Designing a minibinder for the flagellar protein FliE

The target is the flagellar hook-basal body complex protein FliE, from Verrucomicrobiota.

Target sequence: MLEQADQIKQAISANDSLQTSQASATGEAGTSFANMLKSLAQDVSVKSAQAGEAVQGVLAGEGVPLHQAVIAAEEASVSFQLMVEVRNKLLESYQELMRMQV

Starting binder sequence: MARKLSKKERRLRLAEALMEFFGVDEEGVVVALRFMRATYKALKGAGLEEYFFDPEEEEELFDESDEEFEKHEKEAKEYVRKLRRERR

Computed backbone of the complex, before any changes:
Amino acid sequence: MLEQADQIKQAISANDSLQTSQASATGEAGTSFANMLKSLAQDVSVKSAQAGEAVQGVLAGEGVPLHQAVIAAEEASVSFQLMVEVRNKLLESYQELMRMQV
Amino acid sequence: MARKLSKKERRLRLAEALMEFFGVDEEGVVVALRFMRATYKALKGAGLEEYFFDPEEEEELFDESDEEFEKHEKEAKEYVRKLRRERR
Repeated sequence: MLEQADQIKQAISANDSLQTSQASATGEAGTSFANMLKSLAQDVSVKSAQAGEAVQGVLAGEGVPLHQAVIAAEEASVSFQLMVEVRNKLLESYQELMRMQV
Repeated sequence: MARKLSKKERRLRLAEALMEFFGVDEEGVVVALRFMRATYKALKGAGLEEYFFDPEEEEELFDESDEEFEKHEKEAKEYVRKLRRERR
């Protein structure tokens, strides 16, 4: 559980460009799909930060109950898995196009 | 016109697929490309490469400097803009 949260936290830290991309794409000119991608990236970032704070609060003895850290980590994990699934669908579309155009 | 697809051509095909399958315009393609690269970097940085769909192709498409990505992002945006004019 805590190891999974650490892995997600590390993945999100390496994902700083996602945060910058969100800010850069604020023009509201995109499609509803593009807005969904931005919202998903933001949701993963927020939930990862919440999981990290909760885990830190448990480990630092700040009175955070363990179940709060577990729940926060589970929510971050679900959001991250969805992000990976969406990204895989984007790659599948590319591979479908390559097959269809051969 | 060959059957040889360079890295640039593969990236343009990715942009085309995003436009075709998800109905995004040139700005939406940029959002999608950034999303895909950011997720790639997150997975690679965490050592979660087991989640990669096709590791070699993903590395070819996304493992580049921020400067190189910005250039390819602009090329993809122009290409999608061109395709939308031709297909409208």

Every structure and outcome here is a model's prediction, and none has been checked by experiment.

1. Problem: The binder's Tyr40, in its second helix, only grazes the target's Arg87. What happens when p.Tyr40Phe removes its hydroxyl? Solution: The variant scores far below the starting design, which is kept. Phe40 has no steady target contact, and the binder's Phe22 and Phe53 lose hold of the target's Ser93 and Gln95, respectively. The hydroxyl may help organize the binder, but its faint contact does not explain so large a drop.

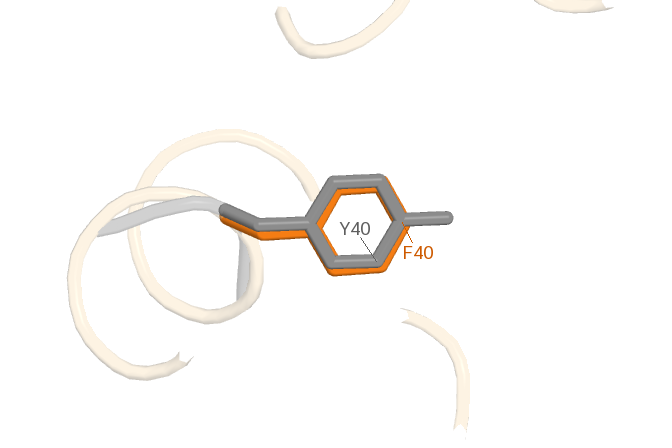
The p.Tyr40Phe site, with no target residue near enough to draw; close-ups show the old side chain in gray, the new in orange and target residues in blue. Here and below, any dashes link polar atoms that lie close in one sampled model; the text goes by what most predictions agree on, which may be fewer bonds.

2. Problem: The binder's Pro55 lies in a loop and makes no lasting contact with the target. How does p.Pro55Phe fare? Solution: It comes out ahead in the prediction and becomes the best design so far. The pose shifts, Phe55 settles against the target's Asn88, Leu91, Glu92 and Gln95, and the binder's Asp54 backbone and Glu58 form hydrogen bonds to Gln95. Although the binder's Phe53 gives up contacts, the new ring or a loop freed of proline's rigidity may suit this helical surface better.

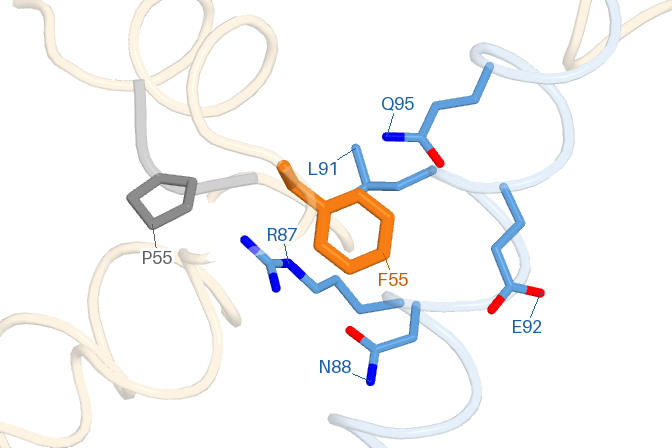
The p.Pro55Phe swap beside target residues Arg87, Asn88, Leu91, Glu92 and Gln95.

3. Problem: The binder's Phe55 now rests on the target's Asn88, Leu91, Glu92 and Gln95. What does adding a hydroxyl through p.Phe55Tyr do? Solution: The prediction is about level, and Phe55 stays. The pose moves again, leaving Tyr55 without a steady partner, while the binder's Phe53 reaches the target's Gln95 and its Glu57 hydrogen-bonds to the target's Tyr94. These gains may offset the loss, suggesting that the particular contacts of Phe55 are not the whole reason for its advantage over proline.

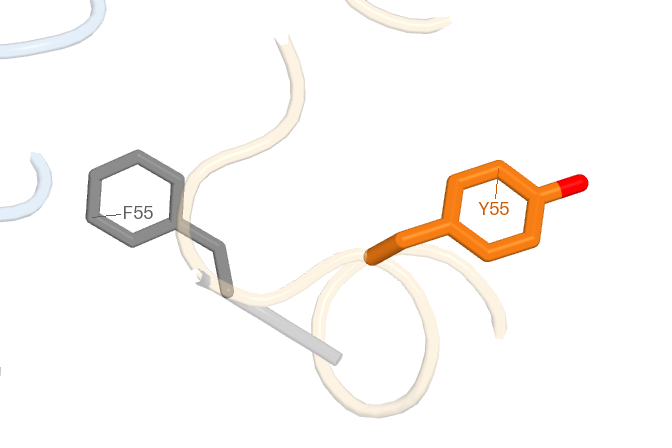
The p.Phe55Tyr site, with no target residue close enough to be shown.

4. Problem: Gly45, in the binder's second helix, has no regular contact with the target. Does p.Gly45Gln change the picture? Solution: It scores about the same as the best design so far and is not retained. Gln45 finds no steady partner either. In a shifted pose, the binder's Glu58 gains a salt bridge to the target's Arg87, while its Tyr51 leaves the target's Val84. Glutamine generally suits helices better than glycine, but no net benefit appears here.

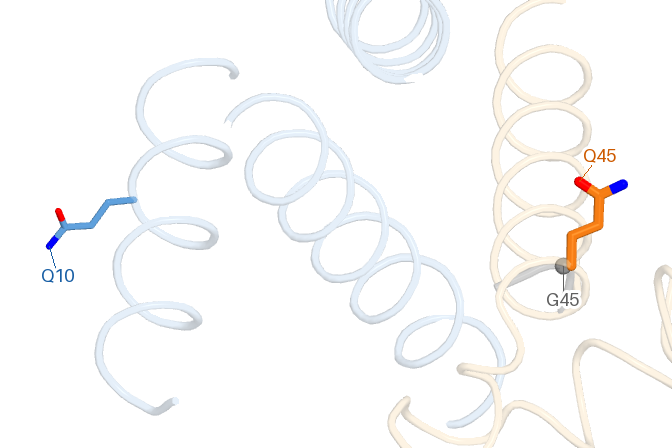
The p.Gly45Gln swap with the target's Gln10.

5. Problem: Phe21, in the binder's first helix, lies against the target's Ser93, Glu96 and Leu97. What follows from p.Phe21Tyr? Solution: The modelled interface is about as good as before, and Phe21 remains. Tyr21 keeps only the contact with Ser93. The position seems to tolerate a more polar ring, and its contacts with Glu96 and Leu97 may contribute little.

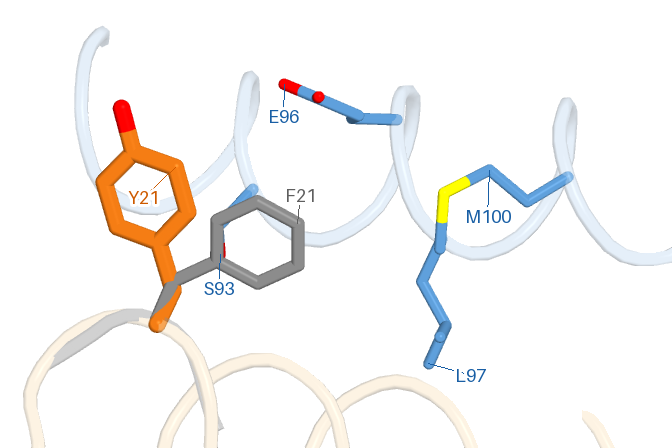
The p.Phe21Tyr swap near target residues Ser93, Glu96, Leu97 and Met100.

6. Problem: The binder's Phe35, in the second helix, touches the target's Leu37, Leu40, Ala41, Met83, Val86, Arg87 and Leu90. How does the design respond to p.Phe35Leu? Solution: The modelled interface deteriorates sharply, and the swap is discarded. The model can no longer place the binder with confidence, so there are no new contacts to trust. Leucine is hydrophobic too, but probably lacks the size and flat face needed to fill this largely nonpolar pocket between target helices.

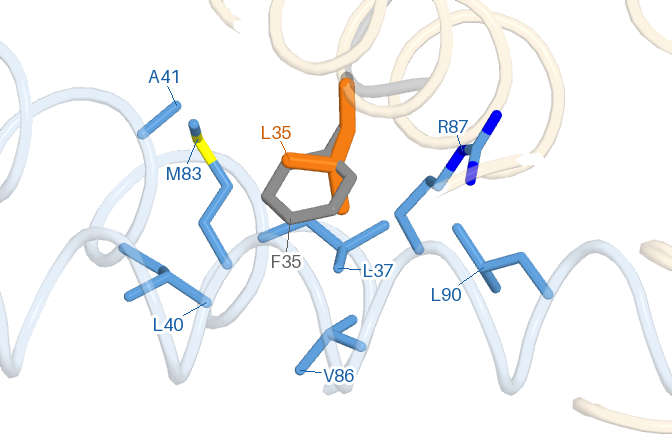
The p.Phe35Leu variant laid onto the earlier pose, among target residues Leu37, Leu40, Ala41, Met83, Val86, Arg87 and Leu90.

7. Problem: Met1, at the binder's N-terminus, has no steady contact with the target. What is the effect of p.Met1Ser? Solution: The variant outperforms the best design so far in silico and takes its place, carrying Ser1 forward with Phe55. Ser1 does not engage the target either. A small polar residue may suit a chain end, but the contacts offer no explanation for the gain.

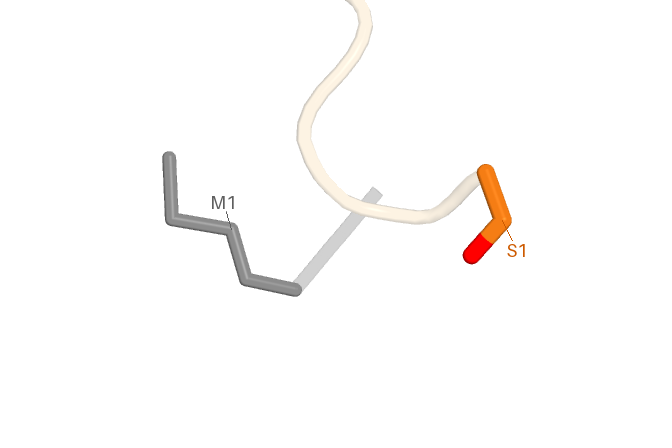
The p.Met1Ser site, with no target residue within drawing range.

8. Problem: Thr39, in the binder's second helix, meets the target's Met83, Val84 and Arg87. Where does p.Thr39Asp leave the design? Solution: It comes out far behind in the prediction, so Thr39 stays. Asp39 still touches Met83 and Arg87, but loses Val84 and forms no salt bridge with the arginine. Partly burying an unpaired charge beside methionine is probably costly, and new contacts elsewhere, such as the binder's Leu61 with the target's Tyr94, do not compensate.

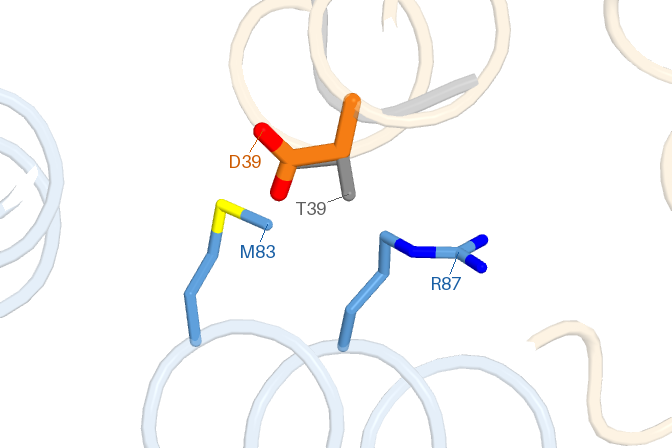
The p.Thr39Asp swap with the target's Met83 and Arg87.

9. Problem: In the best design so far, Phe53 of the binder's third helix has no lasting target contact. What comes of p.Phe53Ser? Solution: The two designs score about alike, and Phe53 is kept. Ser53 hydrogen-bonds to the target's Asn88, and the shifted pose adds hydrogen bonds to the target's Arg87 and Tyr94. Meanwhile the binder's Thr39 and Leu43 leave the target's Val84, and its Ala42 leaves the target's Phe80. Polar gains and nonpolar losses appear to cancel.

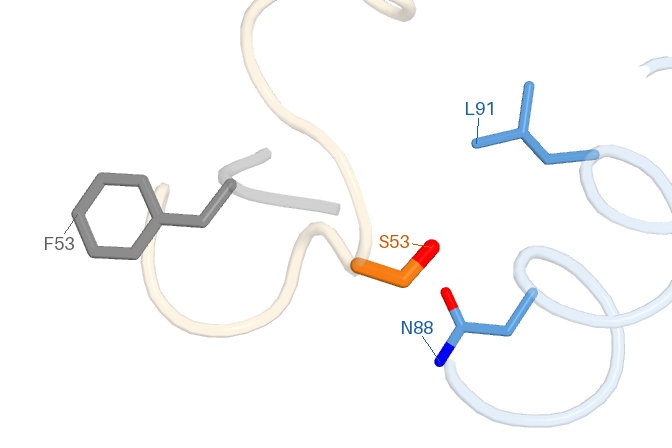
The p.Phe53Ser swap next to the target's Asn88 and Leu91.

10. Problem: The binder's Ala42, in the second helix, touches the target's Phe80. What does the larger side chain of p.Ala42Leu bring? Solution: The prediction hardly moves, and Ala42 remains. Leu42 reaches the target's Met83 as well as Phe80, and the binder's Leu48 also meets Phe80. There seems to be room for hydrophobic bulk here, but little reward for adding it.

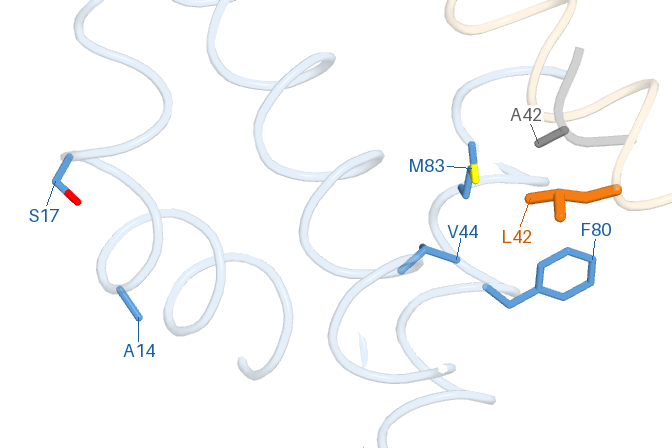
The p.Ala42Leu swap amid target residues Ala14, Ser17, Val44, Phe80 and Met83.

11. Problem: Met36, in the binder's second helix, nestles against the target's Leu90 and Leu91. What happens with p.Met36Gly? Solution: The variant underperforms heavily in silico and is dropped. No reliable binding pose emerges. Glycine removes the side chain that covers these leucines and also tends to destabilize helices; either effect could be responsible, and this swap cannot separate them.

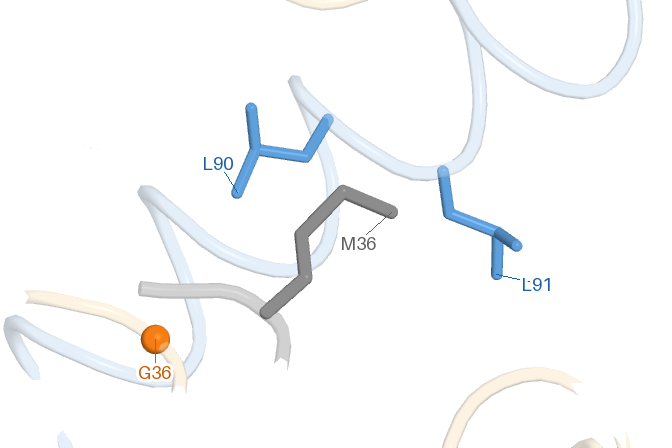
The p.Met36Gly swap with the target's Leu90 and Leu91.

12. Problem: Glu58, in the binder's fourth helix, leans on the target's Leu91. How does the charge reversal p.Glu58Arg play out? Solution: It scores far below the best design so far, which keeps Glu58. Arg58 holds no steady target contact, though the binder's Phe53 picks up the target's Asn88. A positive charge may be unwelcome near the target's Arg87, with which Glu58 forms a salt bridge in some earlier poses.

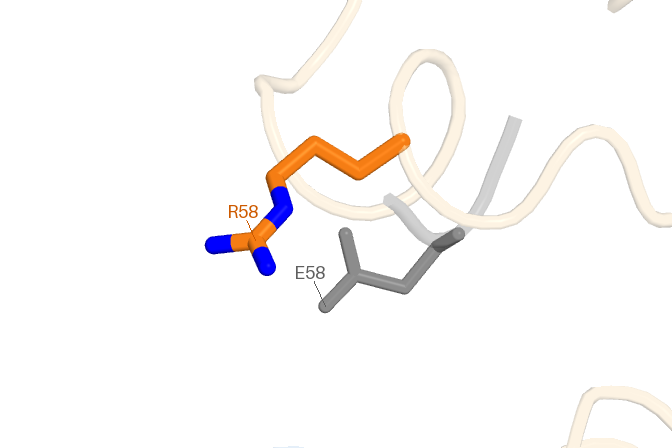
The p.Glu58Arg site, with no target residue near enough to appear.

13. Problem: Phe52, in the binder's third helix, just brushes the target's Arg87. Does p.Phe52Tyr make a difference? Solution: The result is essentially a tie, and the swap is not carried forward. Tyr52 rests on the target's Val84, and the binder's Phe22 gains contact with the target's Lys89. Either ring appears acceptable at this peripheral position.

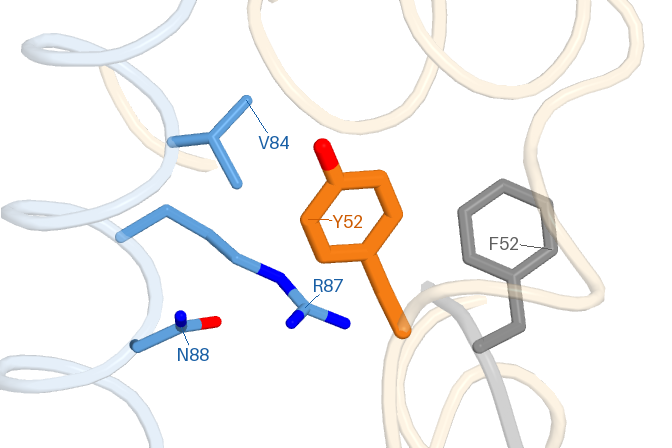
The p.Phe52Tyr swap beside target residues Val84, Arg87 and Asn88.

14. Problem: The binder's Leu43, in the second helix, sits against the target's Phe80 and Val84. What is the outcome of p.Leu43Asn? Solution: The modelled interface deteriorates, so Leu43 stays. Asn43 only skims Phe80 and loses Val84, although the binder's Leu48 comes into contact with Phe80. A polar amide is probably a poor match for this oily patch, which offers it little hydrogen bonding.

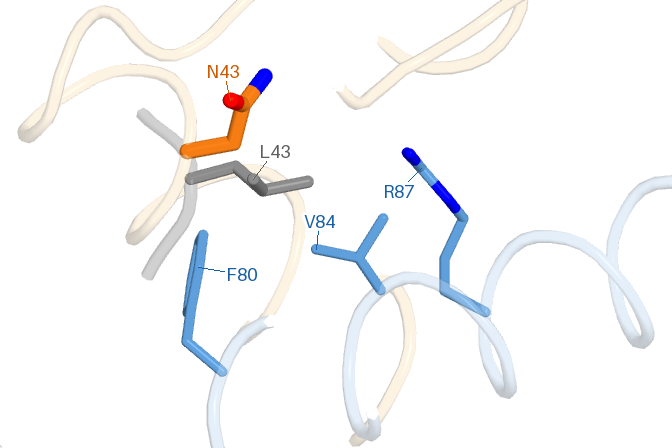
The p.Leu43Asn swap with target residues Phe80, Val84 and Arg87.

15. Problem: Ala38, in the binder's second helix, makes only glancing contact with the target's Leu18. How does p.Ala38Phe compare? Solution: It scores above the best design so far and replaces it, adding Phe38 to Ser1 and Phe55. The ring lies against the target's Ala41 and Met83. The binder's Met36 backbone also gains a hydrogen bond to the target's Arg87, and its Leu48 meets the target's Phe80. Phe38 likely fills space that alanine leaves empty, extending the hydrophobic surface around the binder's Phe35.

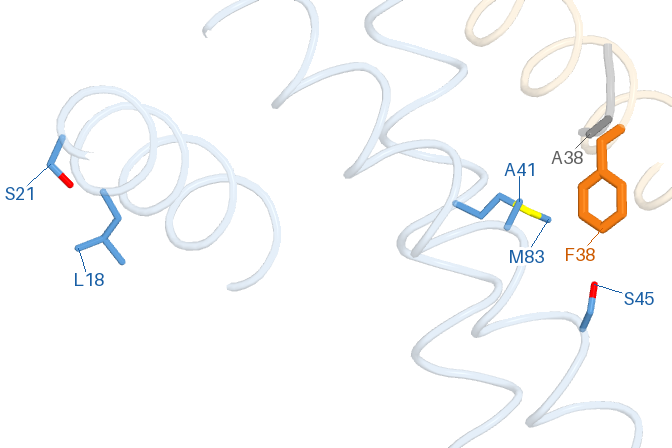
The p.Ala38Phe swap among target residues Leu18, Ser21, Ala41, Ser45 and Met83.

16. Problem: The binder's Leu43 still contacts the target's Phe80 and Val84. What does its isomer do in p.Leu43Ile? Solution: The variant comes out about even, and leucine is retained. Ile43 touches the target's Phe80, Val84 and Arg87 only lightly. The binder's Phe35 and Met36 lose Arg87, while its Phe52 gains Val84 and its Phe53 backbone hydrogen-bonds to Arg87. Since both asparagine and isoleucine loosen the contacts but only asparagine falls behind, nonpolar character seems to matter more than exact shape.

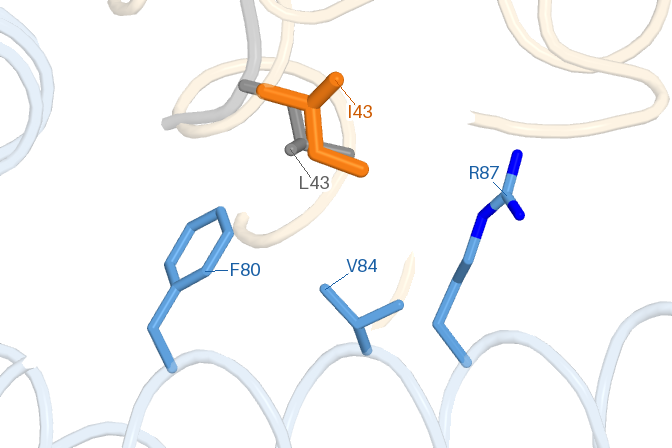
The p.Leu43Ile swap near the target's Phe80, Val84 and Arg87.

17. Problem: The binder's Thr39 continues to touch the target's Met83, Val84 and Arg87. What results from p.Thr39Ala? Solution: It performs much like the best design so far in silico, and Thr39 stays. Ala39 keeps Met83 and Arg87 but loses Val84, and the binder's Leu43 gains Arg87 as its Met36 lets go. Aspartate loses Val84 too, so its large penalty probably comes from its charge rather than that missing contact.

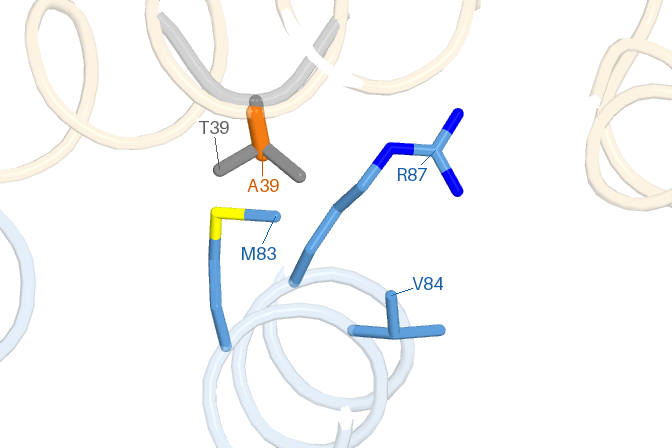
The p.Thr39Ala swap with target residues Met83, Val84 and Arg87.

The best design overall comes from round 15 and combines p.Met1Ser, p.Ala38Phe and p.Pro55Phe. It scores far above the starting design, and its interface is predicted with confidence.

Final binder sequence: SARKLSKKERRLRLAEALMEFFGVDEEGVVVALRFMRFTYKALKGAGLEEYFFDFEEEEELFDESDEEFEKHEKEAKEYVRKLRRERR

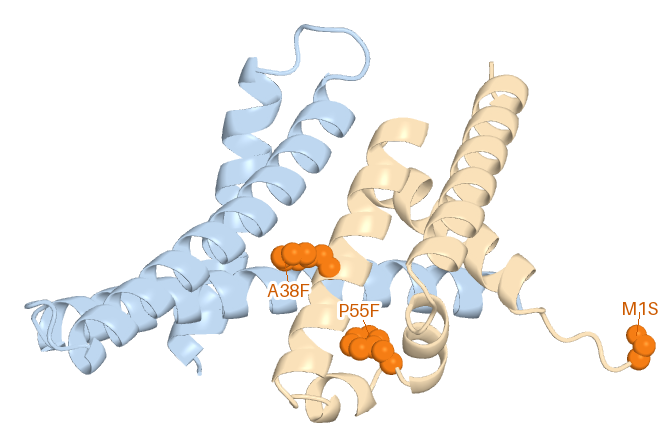
The whole final complex, with the target in pale blue, the binder in pale orange and the side chains that differ from the start as orange spheres.

What does FliE want from a binder? The predictions favor a hydrophobic helical face at the center: a large aromatic at binder position 35 for the pocket around the target's Leu37, Met83, Val86 and Leu90, methionine at 36 over the target's Leu90 and Leu91, and phenylalanine at 38 against the target's Ala41 and Met83. Binder position 39 suits a small uncharged residue, and 43 a nonpolar one facing the target's Phe80 and Val84.

Around this core, the predictions favor an aromatic over proline at binder position 55, and glutamate at 58, which in the final model meets the target's Leu91, Tyr94 and Gln95. The binder's first helix covers the target from Leu90 to Gln101, accepting either phenylalanine or tyrosine at 21. Binder Tyr40 and Ser1 are preferred for reasons the contacts leave unclear, while positions 42, 45, 52 and 53 tolerate the swaps tried.

The predictions argue against shrinking binder residues 35 or 36, removing the hydroxyl at 40, or placing a negative charge at 39, a polar amide at 43 or a positive charge at 58. Extra contacts alone do not ensure a better modelled interface.